# Mutating a minibinder against an Asgard SCP2 domain-containing protein

The target was an SCP2 domain-containing protein from the Asgard group.

Target sequence: MVKIEARFRNFVAKFGGISKKLLDNLGEKAPDFVRMSLKANLQLDDKKYTLILSPEESNFMDGHDPFTEFKVISDEQFWHDVFDGKYTFFGGYTRNLVEIPNFRPNRYKVFFISGMLAMLQSMKVTF

Starting binder: ELSLIELFLIKQYEVYKEEKKADPELAREFMEFVIKISGLGYSIEEVKELVKKNKKEYDEIFKN

Co-folded model of the target and the binder:
Amino acid sequence: MVKIEARFRNFVAKFGGISKKLLDNLGEKAPDFVRMSLKANLQLDDKKYTLILSPEESNFMDGHDPFTEFKVISDEQFWHDVFDGKYTFFGGYTRNLVEIPNFRPNRYKVFFISGMLAMLQSMKVTF
Amino acid sequence: ELSLIELFLIKQYEVYKEEKKADPELAREFMEFVIKISGLGYSIEEVKELVKKNKKEYDEIFKN
């Protein structure tokens, strides 16, 4: 069984790689996502992480960033299900499978993460 | 023949339809956002037509 941390690191690596290739090949014609960035504090059960998606520096790190308000709280199995394609991250939120305390001001970050995972899955990327 | 980004939009339209049942305003915000980041400049109605034109191929692709 693949550990959830390894799945997130794979996601970050694939996002970074695809974004760089699209930006290098298409320049200003590249999709908007290659120039977007976000940071999220993730809590999976009792474990805390920071997820960074950006074209220059995508990363998955231990601990929370105290200056980041976007927080996503779930059990670990939720993210396994999302990576397996059982449902989208956004769909998980609407089904109350994940808690996002500041959802409304951060909803486009939720859409971004959810959309990027779905895009990579449509490109047959596995996690 | 469908591009990978068009396949992405078709898949997101299925999410949009499902989420619209519970929260139409939020679902619309979602669909408009994923269209925006796709860069294709489609409207939601244009994605709906894309789905309709390609439903047979889409259903076969995602059966397996």
């Amino acid at each position: 069984m693949v550990k959830i941390e390894a799945r997130f690191r794979n996601f970050v690596a694939k996002f970074g790689g695809i974004s760089k290739k699209l930006l290098d090949n298409l320049g200003e014609k590249a999709p908007d996502f290659v120039r977007m960035s976000l940071k999220a504090n993730l809590q999976l059960d009792d474990k805390k992480y920071t997820l960074i998606l950006s074209p220059e520096e995508s990363n998955f790190m231990d601990g929370h960033d105290p200056f980041t308000e976007f927080k996503v709280i779930s059990d670990e199995q939720f993210w396994h299900d999302v990576f397996d394609g059982k449902y989208t991250f956004f769909g998980g939120y609407t089904r109350n499978l994940v808690e996002i305390p500041n959802f409304r001001p951060n909803r486009y970050k939720v859409f971004f993460i959810s959309g990027m995972l779905a895009m990579l899955q449509s490109m047959k990327v596995t996690f | 023949e469908l591009s990978l980004i068009e396949l992405f939009l078709i898949k997101q339209y299925e999410v949009y339809k499902e989420e619209k049942k519970a929260d139409p305003e939020l679902a619309r915000e979602f669909m408009e956002f994923v269209i925006k980041i796709s860069g294709l400049g489609y409207s939601i109605e244009e994605v709906k037509e894309l789905v309709k034109k390609n439903k047979k191929e889409y259903d076969e692709i995602f059966k397996n």

Every structure and effect on binding described here was computed, not measured.

## Helix 1 and the surface around target P31 and M119

The first mutation was I to S at position 5, in binder helix 1, where isoleucine only grazed target P31. The mutant ranked higher and became the parent. Serine made just as little contact, but its neighbours shifted: binder L4 traded target M123 for L22, binder F8 traded target G115 for F33, and binder K11 reached target S122. The smaller side chain may have let the helix settle differently.

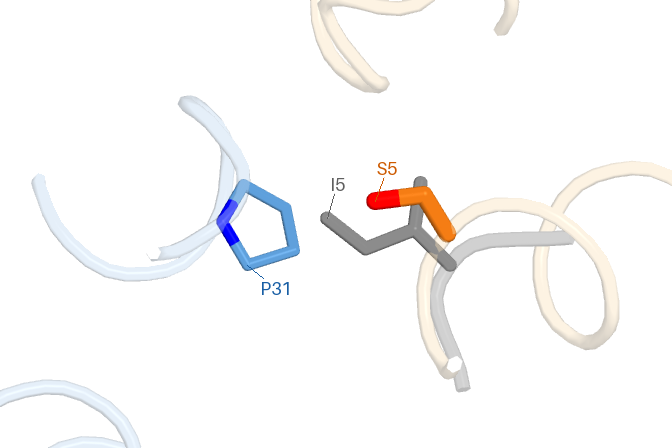
I to S at position 5 near target P31, with the old binder laid onto the new pose, the old side chain gray, the new one orange and the target blue. Dashes in these pictures mark polar contacts in a single prediction; a bond that most other predictions lack is treated as absent in the text.

Next door, L to F at position 4 replaced a leucine resting against target L22. This ranked higher and was carried forward. The ring kept that contact and added target F33, M119 and M123, probably filling a hydrophobic patch that leucine could not span.

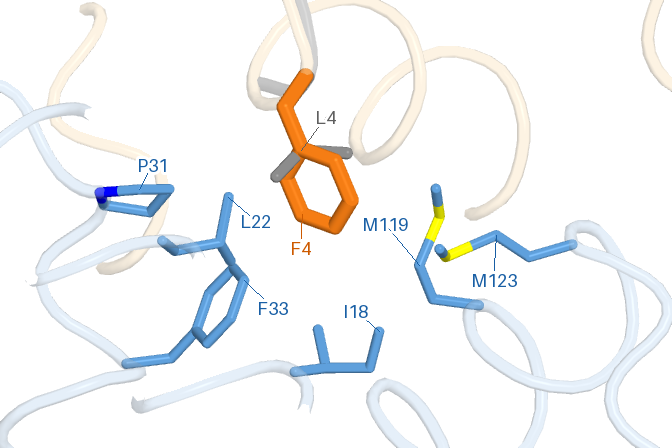
L to F at position 4, among target I18, L22, P31, F33, M119 and M123.

K to R at position 11 changed a helix 1 lysine lying along target A118, M119 and S122. The mutant ranked higher, so R11 joined F4 and S5 in the parent. Arginine stayed against A118 and M119 and hydrogen-bonded to S122, as binder Y58 now did too. Its broad guanidinium group may offer better polar contacts while preserving the positive charge.

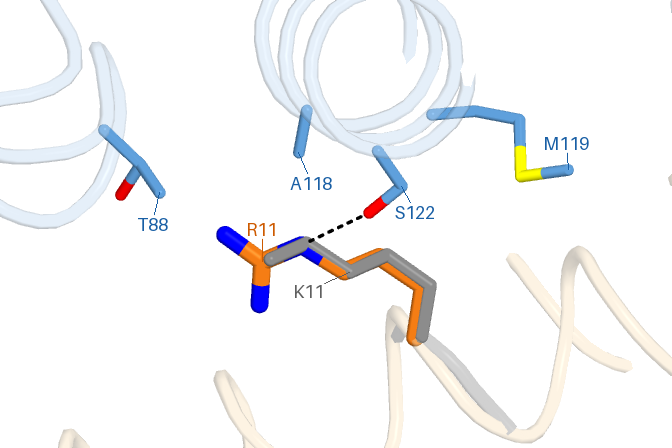
K to R at position 11, with target T88, A118, M119 and S122.

## Helix 2 and the target's aromatic residues

L to Q at position 26 altered a leucine nestled among target F90, Y93, F103 and F111. It ranked lower and was dropped. Glutamine retained only F90 and F103, and its polar amide probably suited these rings less well than a hydrocarbon did.

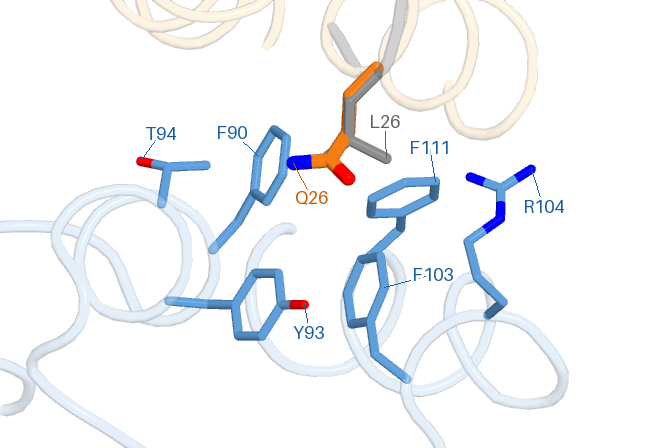
L to Q at position 26, with target F90, Y93, F103 and F111.

I to W at position 37 enlarged a residue that touched target F33, M36 and F112 and shared a backbone hydrogen bond with target D32. The mutant ranked lower, leaving the parent in place. Tryptophan kept all of this and also leaned on D32, while binder R11 lost target M119. The bulky ring may have nudged the binder out of its better fit.

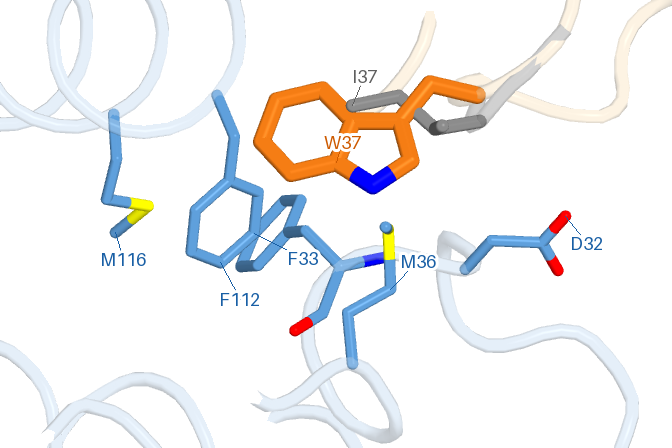
I to W at position 37, with target D32, F33, M36, F112 and M116.

## The contact faces of helices 3 and 2

In helix 3, F to M at position 62 replaced a residue that covered target M119, S122 and M123 and made a backbone hydrogen bond to target K124. The mutant ranked about level with the parent and was not kept. Methionine held only S122 and the backbone bond, and binder R11 and Y58 both lost their hydrogen bonds to S122. Those bonds therefore seemed dispensable here, and may not fully explain arginine's earlier advantage.

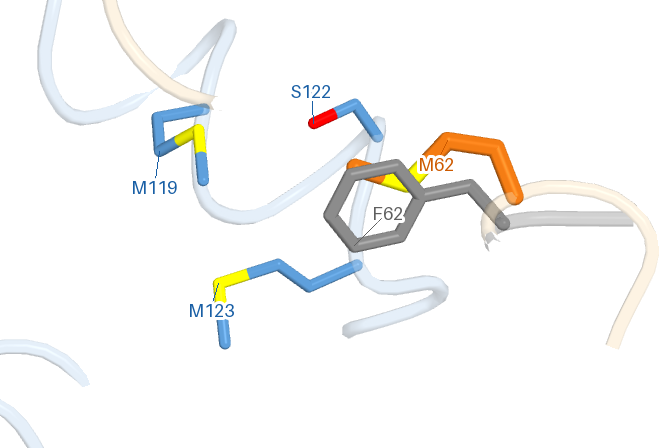
F to M at position 62, beside target M119, S122 and M123.

V to Q at position 34 changed a helix 2 valine with no consistent target contact. The ranking hardly moved, and valine stayed. Glutamine hydrogen-bonded to the backbone of target F111, while binder I37 lost target F112. The new bond may merely have repaid the cost of taking the amide out of water.

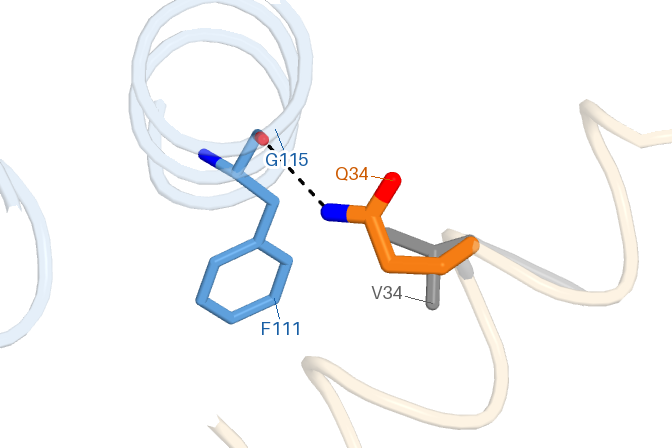
V to Q at position 34, near target F111 and G115.

F to L at position 33 exchanged a binder ring set against target M36, Y108, F111 and F112. This mutant ranked far lower and was discarded. Leucine reached only Y108 and F111, and binder R11 and Y58 lost contacts further away. The larger ring probably helped seat the whole binder.

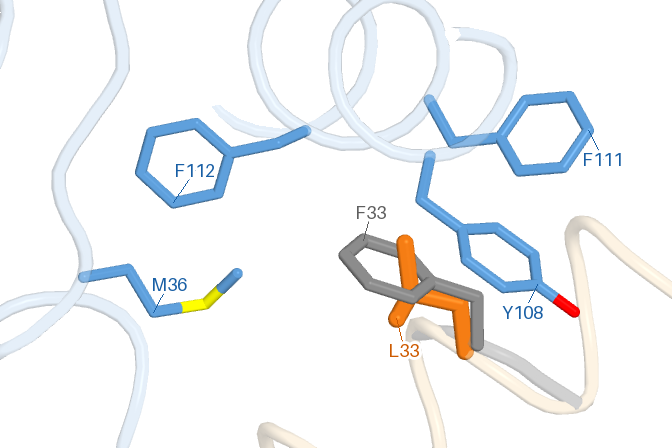
F to L at binder position 33, with target M36, Y108, F111 and F112.

## The polar patch at target T94 and R95

A to Q at position 22 lengthened a helix 1 residue that had no lasting contact with the target. The result ranked about the same, so the parent stood. Glutamine only brushed target T94 and R95, apparently too lightly to matter.

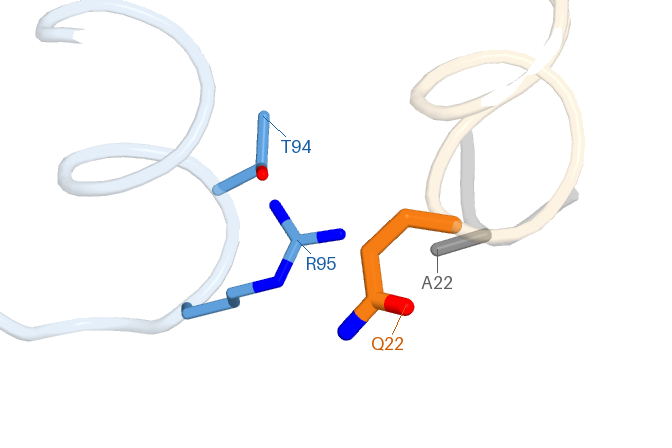
A to Q at position 22, near target T94 and R95.

E to Q at position 19 neutralized a glutamate that touched target F90, hydrogen-bonded to T94 and formed a salt bridge with R95. The mutant ranked lower and was set aside. Glutamine preserved the F90 and T94 contacts but not the salt bridge. Since the two side chains are similar in shape, the missing charge was the likely cause, although some distant contacts also disappeared.

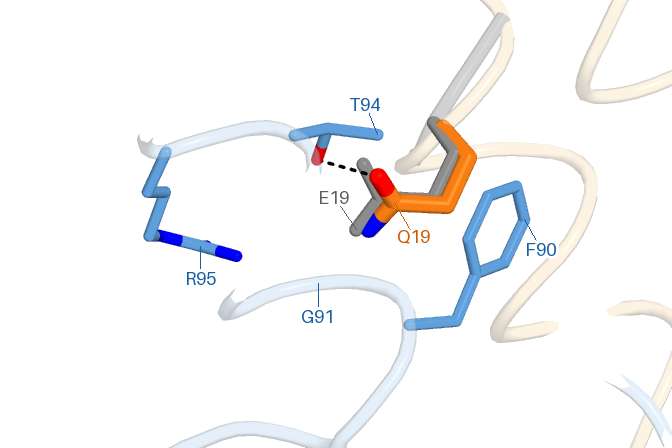
E to Q at position 19, with target F90, G91, T94 and R95.

## Along the target helix from F111 to S122

Q to K at position 12 replaced a helix 1 glutamine that lay against target G115 and hydrogen-bonded to its backbone. It ranked far lower and was rejected. The prediction could not place this binder reliably, so no new contacts could be read. Glycine leaves the target backbone exposed, and a long, charged lysine plausibly fitted there less well than an amide.

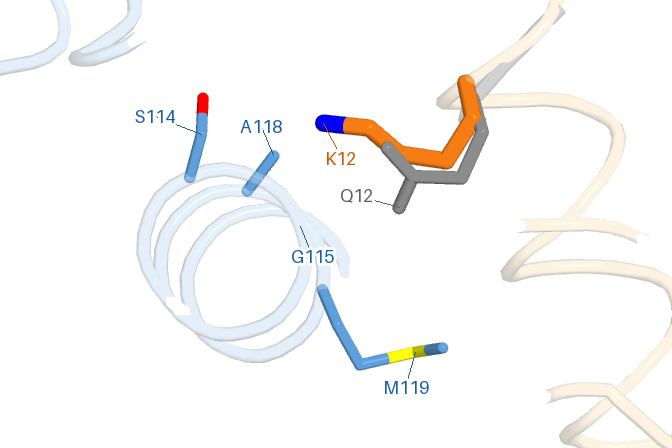
Q to K at position 12, with target S114, G115, A118 and M119.

In helix 2, F to V at position 30 swapped out a ring that contacted target F90 and F111. The mutant ranked far lower, and phenylalanine stayed. Its bound arrangement was too uncertain to interpret, but valine may simply have been too short to bridge those target rings.

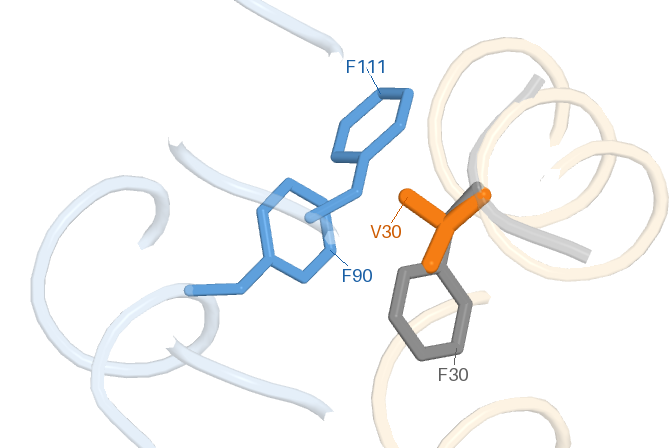
F to V at position 30, with target F90 and F111.

R to D at position 11 reversed the charge of the residue that lay on target A118 and M119 and hydrogen-bonded to S122. This ranked far lower and went no further. Aspartate scarcely reached any of them. Together with lysine's result, this suggested a preference for a long, positive side chain, though length and charge could not be separated.

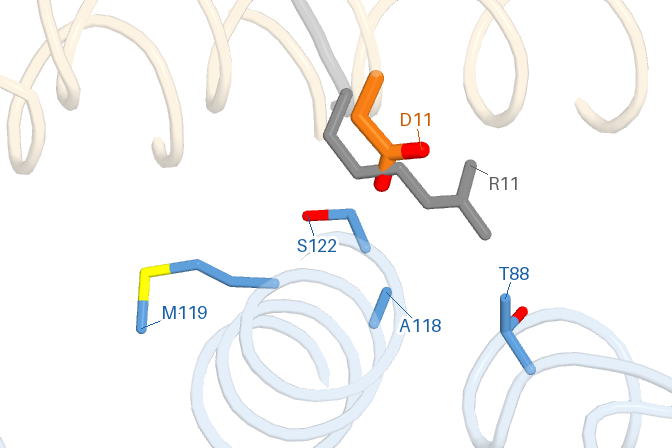
R to D at position 11, with target T88, A118, M119 and S122.

## Helices 1 and 3 near target P31, G115 and M123

S to T at position 5 added a methyl group to the serine skimming target P31. The mutant ranked lower, so serine remained. Threonine was equally marginal at P31, but binder R11 lost target M119, and both R11 and Y58 lost their bonds to target S122. Threonine and isoleucine both branch close to the backbone and both ranked below serine, suggesting that such bulk altered how helix 1 sat.

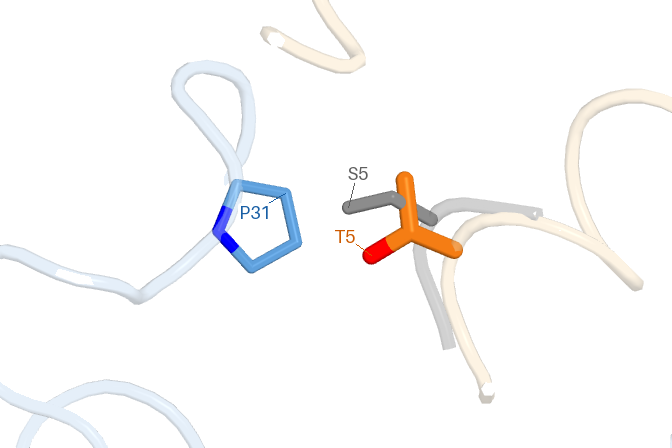
S to T at position 5, near target P31.

F to Y at position 62 added a hydroxyl to the ring lying over target M119, S122 and M123. The ranking was essentially unchanged, and the mutation was not adopted. Tyrosine kept only the backbone bond to target K124. As with methionine, losing side-chain contacts here seemed to cost little.

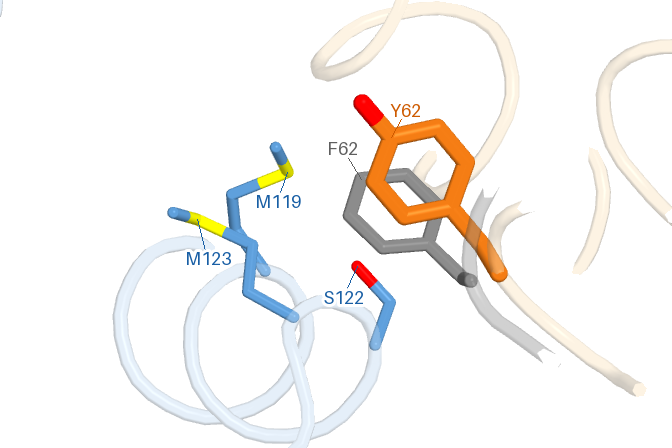
F to Y at position 62, beside target M119, S122 and M123.

Q to I at position 12 put a branched hydrocarbon in place of the amide bonded to the backbone of target G115. The mutant ranked far lower and was dropped. Isoleucine still touched G115, but its side chain could not hydrogen-bond, and new contacts elsewhere did not compensate. With lysine also disfavored, glutamine's neutral amide was probably what suited this site.

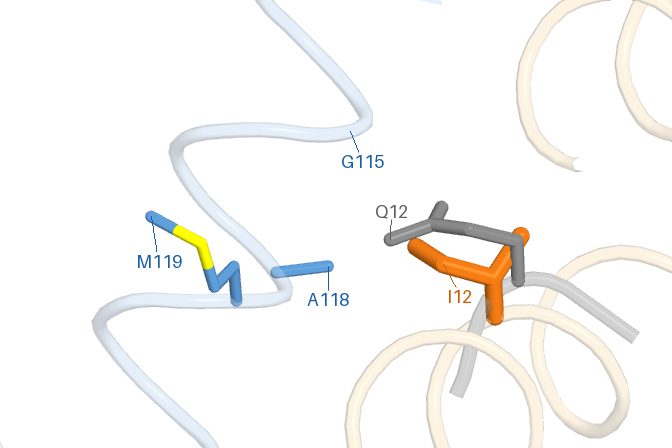
Q to I at position 12, with target G115, A118 and M119.

F to Q at position 4 replaced the ring spanning target L22, F33, M119 and M123. It ranked far lower than the parent and was not kept. Glutamine made only glancing contact with M123, and binder R11 and Q12 lost contacts too. The order of phenylalanine, then leucine, then glutamine at the interface's hydrophobic patch, judged by how much of it each reached, suggested that large nonpolar side chains fitted best.

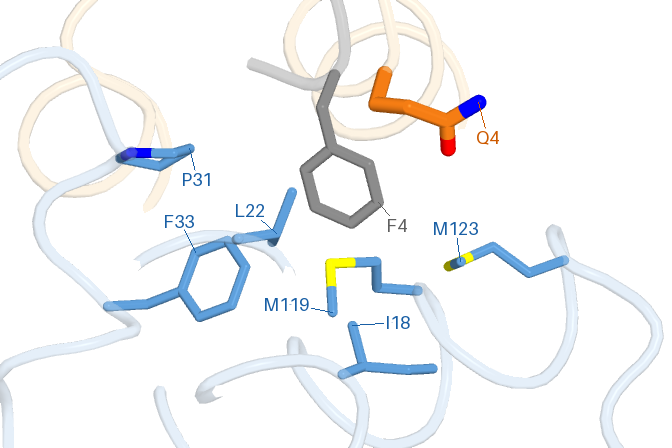
F to Q at position 4, among target I18, L22, P31, F33, M119 and M123.

## The whole interface

The best design combined I to S at position 5, L to F at position 4 and K to R at position 11. It ranked far higher than the start, and its interface was predicted with confidence.

Final binder: ELSFSELFLIRQYEVYKEEKKADPELAREFMEFVIKISGLGYSIEEVKELVKKNKKEYDEIFKN

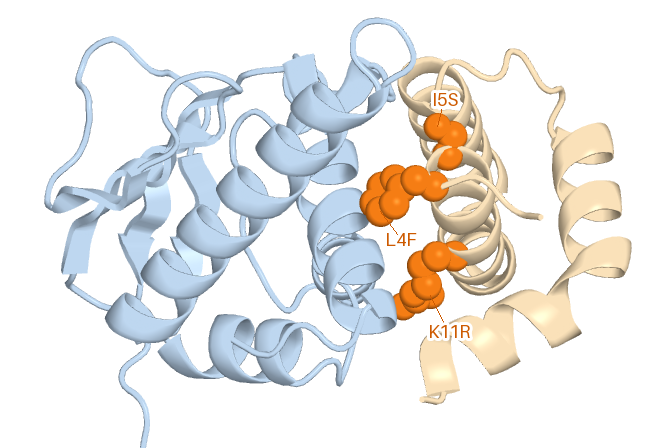
The final complex, with the target pale blue, the binder pale orange and the side chains that differ from the start as orange spheres.

The predictions favored a binder that covered the target's hydrophobic surfaces with phenylalanines at positions 4, 30 and 33, leucine at 26 and isoleucine at 37. Among polar residues, they favored glutamine at 12 against the backbone of target G115, glutamate at 19 opposite target R95, and arginine at 11 along target A118, M119 and S122. Binder position 5 did best with a small, unbranched serine, while 22, 34 and 62 tolerated the mutations tried.

The changes to avoid, by these predictions, were shrinking the rings at binder positions 4, 30 or 33, making 4 or 26 polar, enlarging 37 to tryptophan, replacing the amide at 12, neutralizing 19, and placing a short acidic side chain at 11.